# Designing a minibinder against a DUF3168 domain-containing protein from Oxalobacter

Target sequence: MSLQSEFETLVGASCDNRVYPNVAPAEAEKPYLTYFRASSVPATLDMDSEEVIQLFNTVLQVDACAATYTEAVNLAHDVRMKLREWERQNKVRQEKDLYEVETGLHHVVCEISVWHP

Starting binder: DKAAEEFVVKSFEILDEAYLESDDKEEVKKFAKGIAKKLLKLVKKDPELKRLLTEQMIRSVIDIEFLLDVFRLAQ

Every structure and change in binding described here is computed, not measured.

## I64Y

Q: What does I64Y do to the starting design, our running best?

A: Predicted binding is far weaker. The binder's I64, in helix 4, nestles against target L55, Q89 and W115, and its backbone hydrogen-bonds to Q89. Tyrosine may be too bulky here, though the variant yields no reliable pose to inspect.

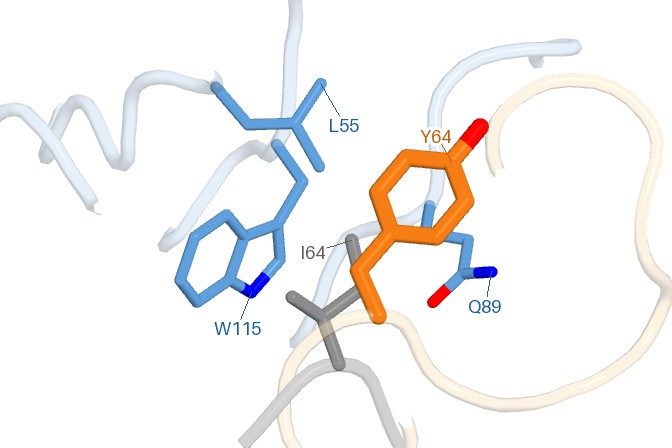
I64Y beside target L55, Q89 and W115, with the old side chain gray, the new one orange and target residues blue. Only one of the repeated predictions is pictured each time, with dashes for its possible hydrogen bonds; the text goes by what most predictions agree on, which may be fewer bonds.

## F71L

Q: How does F71L, further along helix 4, fare?

A: The modelled interaction is about as strong as before. Phenylalanine rests on target I53, while leucine meets target L45 instead. One hydrophobic contact seems to substitute for another, and the running best stands.

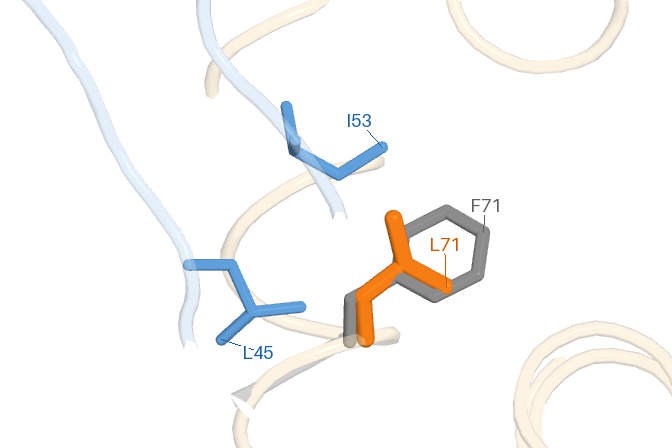
F71L with target L45 and I53.

## L53W

Q: What happens with L53W in helix 3?

A: It is expected to reduce affinity. Leucine touches only target I53, and tryptophan adds L45 and V52. However, binder K50 loses its salt bridge to target E50 and its hydrogen bond to the E51 backbone, which may outweigh the extra packing.

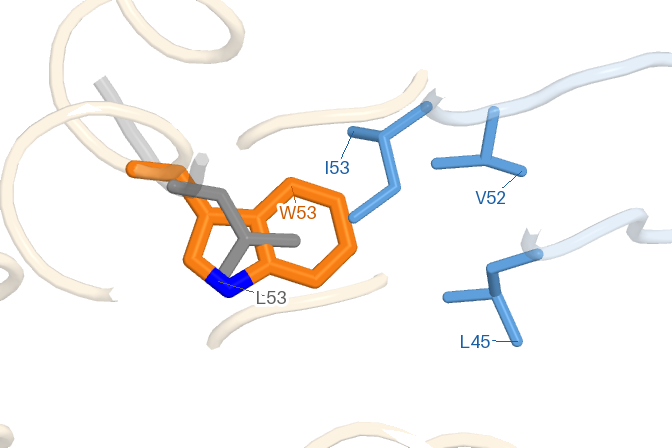
L53W with target L45, V52 and I53.

## K50Y/F71M

Q: How does K50Y/F71M compare?

A: This variant is inferior by the score. In helix 3, Y50 gives up lysine's bonds to target E50 and E51, reaching I53 and the Q54 backbone instead. M71 contacts target L45 and I53, while binder L53, T54 and M57 all leave I53. Either mutation could be responsible.

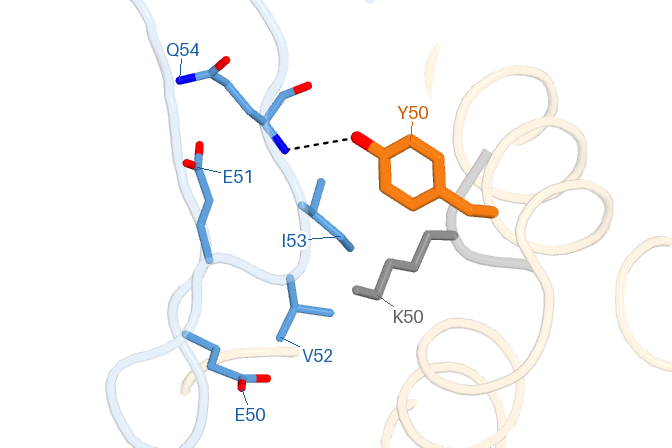
K50Y with target E50, E51, V52, I53 and Q54.

## S60N/L68R

Q: What comes of S60N/L68R?

A: The modelled interaction gets weaker. In the loop after helix 3, N60 trades serine's backbone bond to target Q89 for bonds to the W86 and E87 backbones. In helix 4, L68 lies against target W115, which R68 only grazes. Losing that hydrophobic contact is a plausible cost, though it isn't tested alone.

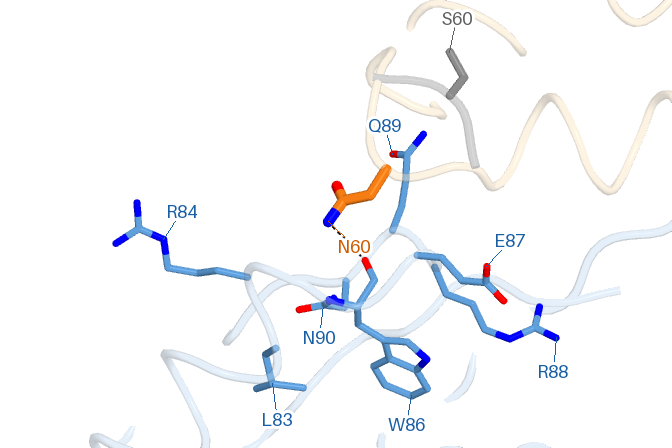
S60N, with the old binder overlaid on the new pose, near target residues including W86, E87, R88 and Q89.

## K44H

Q: Does K44H, in helix 2, make a difference?

A: Predicted binding is essentially unchanged, so the running best stays. Histidine keeps lysine's packing on target M47 and D48, but replaces the D48 salt bridge with a hydrogen bond to the M47 backbone. That charge pair appears replaceable.

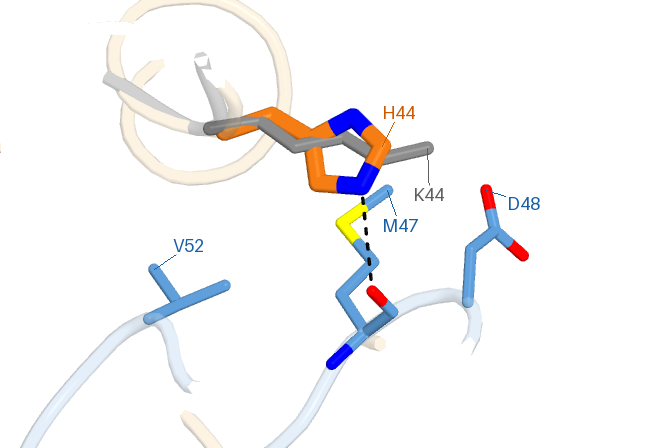
K44H with target M47, D48 and V52.

## L40W/I64T

Q: What is the effect of L40W/I64T?

A: The variant is expected to be a weaker binder. In helix 2, W40 leaves leucine's partner, target V52, for M47, E51 and I53, and binder K50 switches its salt bridge from target E50 to E51. The more polar T64 adds a hydrogen bond to target Q89 but stops packing against it and L55. Either change could be costly.

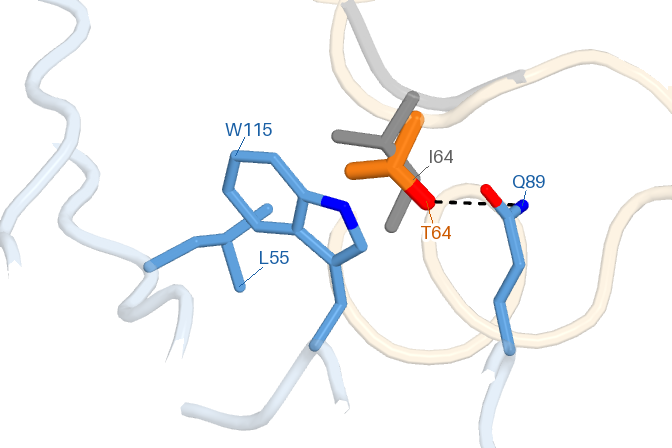
I64T with target L55, Q89 and W115.

## I62Q/R72T

Q: Where does I62Q/R72T land?

A: Predicted binding is weaker. Binder loop position 62 keeps its backbone bond to target Q89, but the shorter T72 in helix 4 hardly reaches target L45, where arginine rests. Binder M57 also loses its backbone bond to Q89. The two mutations' effects can't be separated.

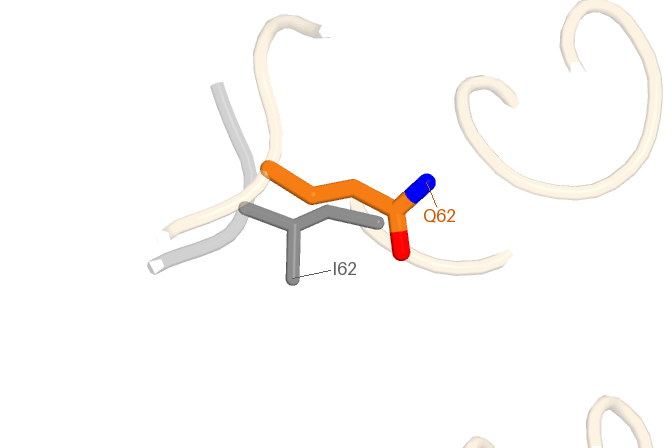
I62Q, with no target residue close enough to draw.

## T54L/S60Q

Q: What about T54L/S60Q?

A: The pair is expected to reduce affinity. In helix 3, L54 adds target P117 to threonine's contacts with I53 and L55, and Q60 retains the backbone bond to target Q89. The cost may lie elsewhere, since binder K50 loses its salt bridge and binder L53 leaves target I53.

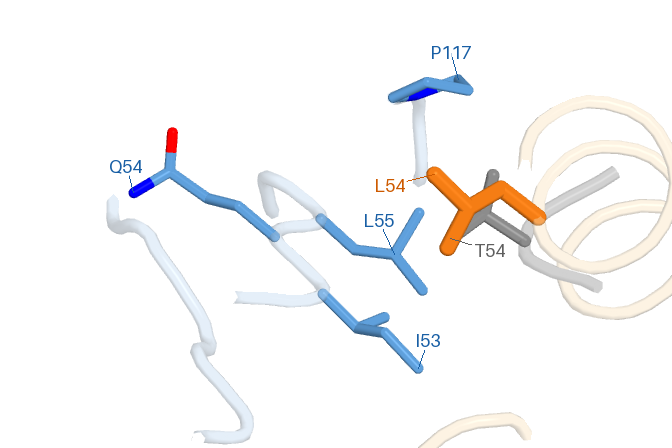
T54L with target I53, Q54, L55 and P117.

## I62V

Q: How does I62V perform?

A: It is superior by the score and becomes the running best. Valine, one carbon smaller than isoleucine, makes the same backbone hydrogen bond to target Q89 and nothing new. The contacts don't explain the gain.

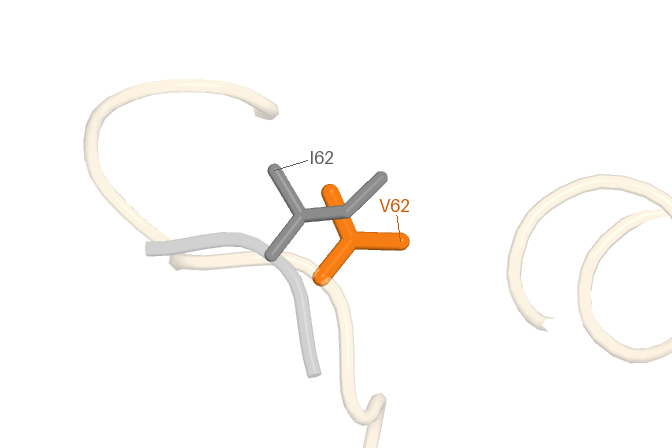
I62V, with no target residue near enough to show.

## K50E/F71V

Q: What does K50E/F71V do on the I62V background?

A: The variant is expected to be a much weaker binder, and its pose is too uncertain to interpret. Glutamate puts a negative charge where lysine pairs with target E50, so repulsion is a likely factor. Valine also removes the ring that meets target I53.

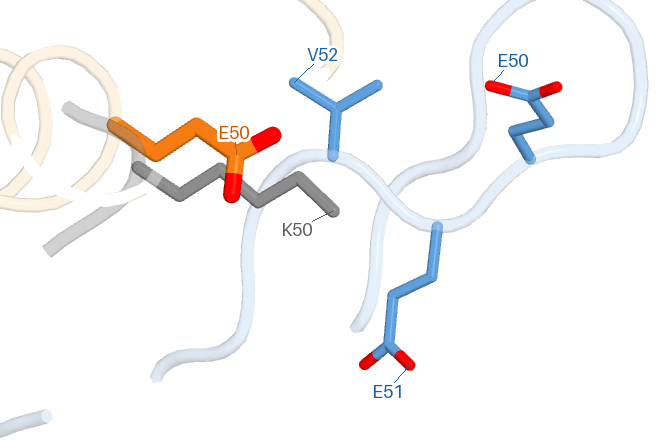
K50E with target E50, E51 and V52.

## K50S

Q: And K50S on its own?

A: The modelled interaction weakens. Short, uncharged serine loses both the salt bridge to target E50 and the hydrogen bond to the E51 backbone, and only brushes V52. This single mutation suggests that lysine's reach and charge matter.

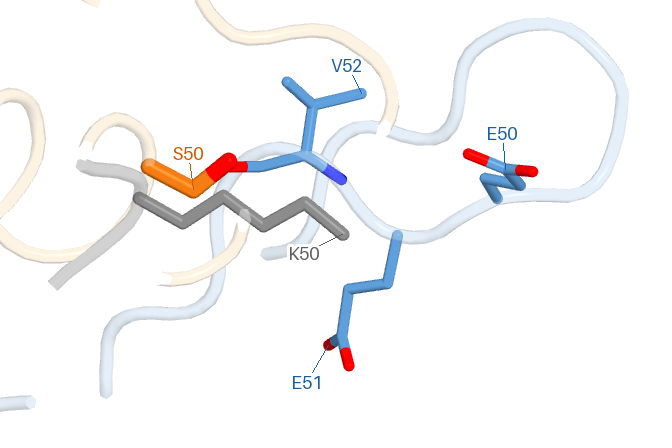
K50S with target E50, E51 and V52.

## L40Y/Q75D

Q: How does L40Y/Q75D turn out?

A: It is far inferior by the score. L40 makes only glancing contacts in the running best, whereas Y40 packs against target M47 and V52 and hydrogen-bonds to D48. At the binder's C-terminus, D75 leaves glutamine's partner, target L45, for M47, close to the like-charged D48. Repulsion may contribute, as may binder L68 losing target W115.

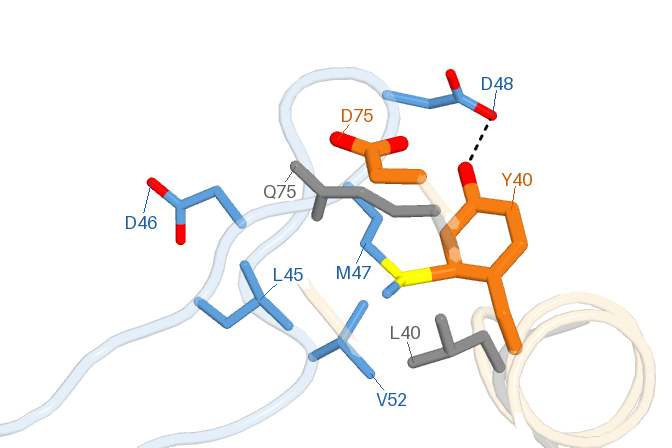
L40Y/Q75D with target L45, D46, M47, D48 and V52.

## K50V

Q: What follows from K50V?

A: Predicted binding is much weaker. Valine touches target E51 but can form neither of lysine's polar side-chain bonds. Binder M57 also loses target L55, and binder L68 loses W115, suggesting that the disturbance spreads across the interface.

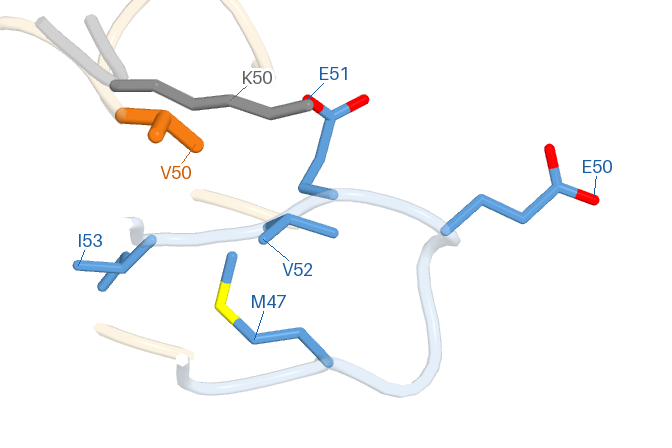
K50V with target M47, E50, E51, V52 and I53.

## K44S/E55R

Q: Does K44S/E55R change the picture?

A: Expected affinity stays about level, and the running best is retained. S44 drops the salt bridge to target D48 and barely reaches its neighbors. In helix 3, E55 only skims target P117, and R55 finds no lasting partner. Both positions seem peripheral.

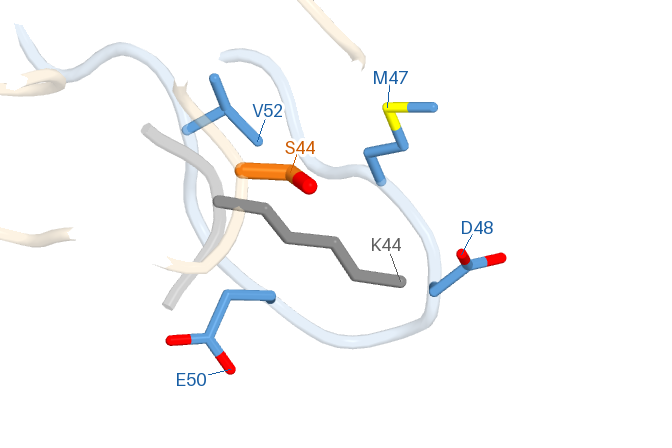
K44S with target M47, D48, E50 and V52.

## K50R/I64V

Q: What is the result of K50R/I64V?

A: The pair is expected to enhance affinity and becomes the running best. Arginine, long and positive like lysine, preserves the contacts with target E50, E51 and V52. V64 keeps its hold on target Q89 and W115 but no longer touches L55. The contacts offer no clear reason for the gain, and neither mutation can be credited alone.

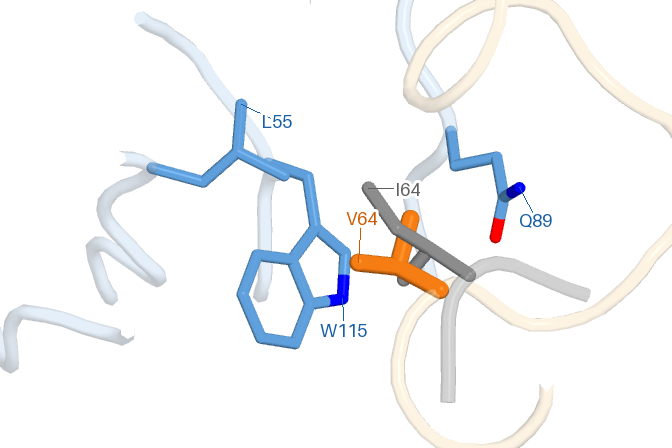
I64V with target L55, Q89 and W115.

## What this target wants

The overall best design carries K50R/I62V/I64V. Its predicted binding is far stronger than the starting design's, and its interface is modelled with confidence.

Final binder: DKAAEEFVVKSFEILDEAYLESDDKEEVKKFAKGIAKKLLKLVKKDPELRRLLTEQMIRSVVDVEFLLDVFRLAQ

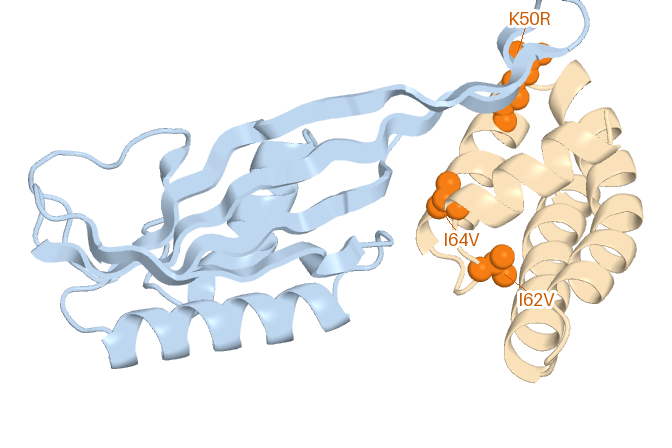
The final complex, with the target pale blue, the binder pale orange and the side chains that differ from the start as orange spheres.

The predictions favor a long, positive side chain at binder position 50, pairing with target E50 and hydrogen-bonding to the E51 backbone. Every variant with something other than lysine or arginine there has weaker predicted binding.

Binder L53, T54, M57, I58 and F71 cover a largely hydrophobic patch around target I53 and L55, while V64, E65 and L68 meet target W115. Compact, nonpolar residues appear to suit positions 62 and 64, with valine at both in the best design. The backbones of binder residues 57, 58, 60, 62 and 64 all hydrogen-bond to target Q89, and binder R59 pairs with target E87. These bonds look worth preserving, though M57, I58 and R59 are never mutated.

Position 44 seems tolerant, and position 71 accepts leucine. The predictions argue against tryptophan at 53 and tyrosine at 64. More tentatively, since the evidence comes from paired mutations, they disfavor large aromatics at 40, arginine at 68 and an acidic residue at 75, near target D48.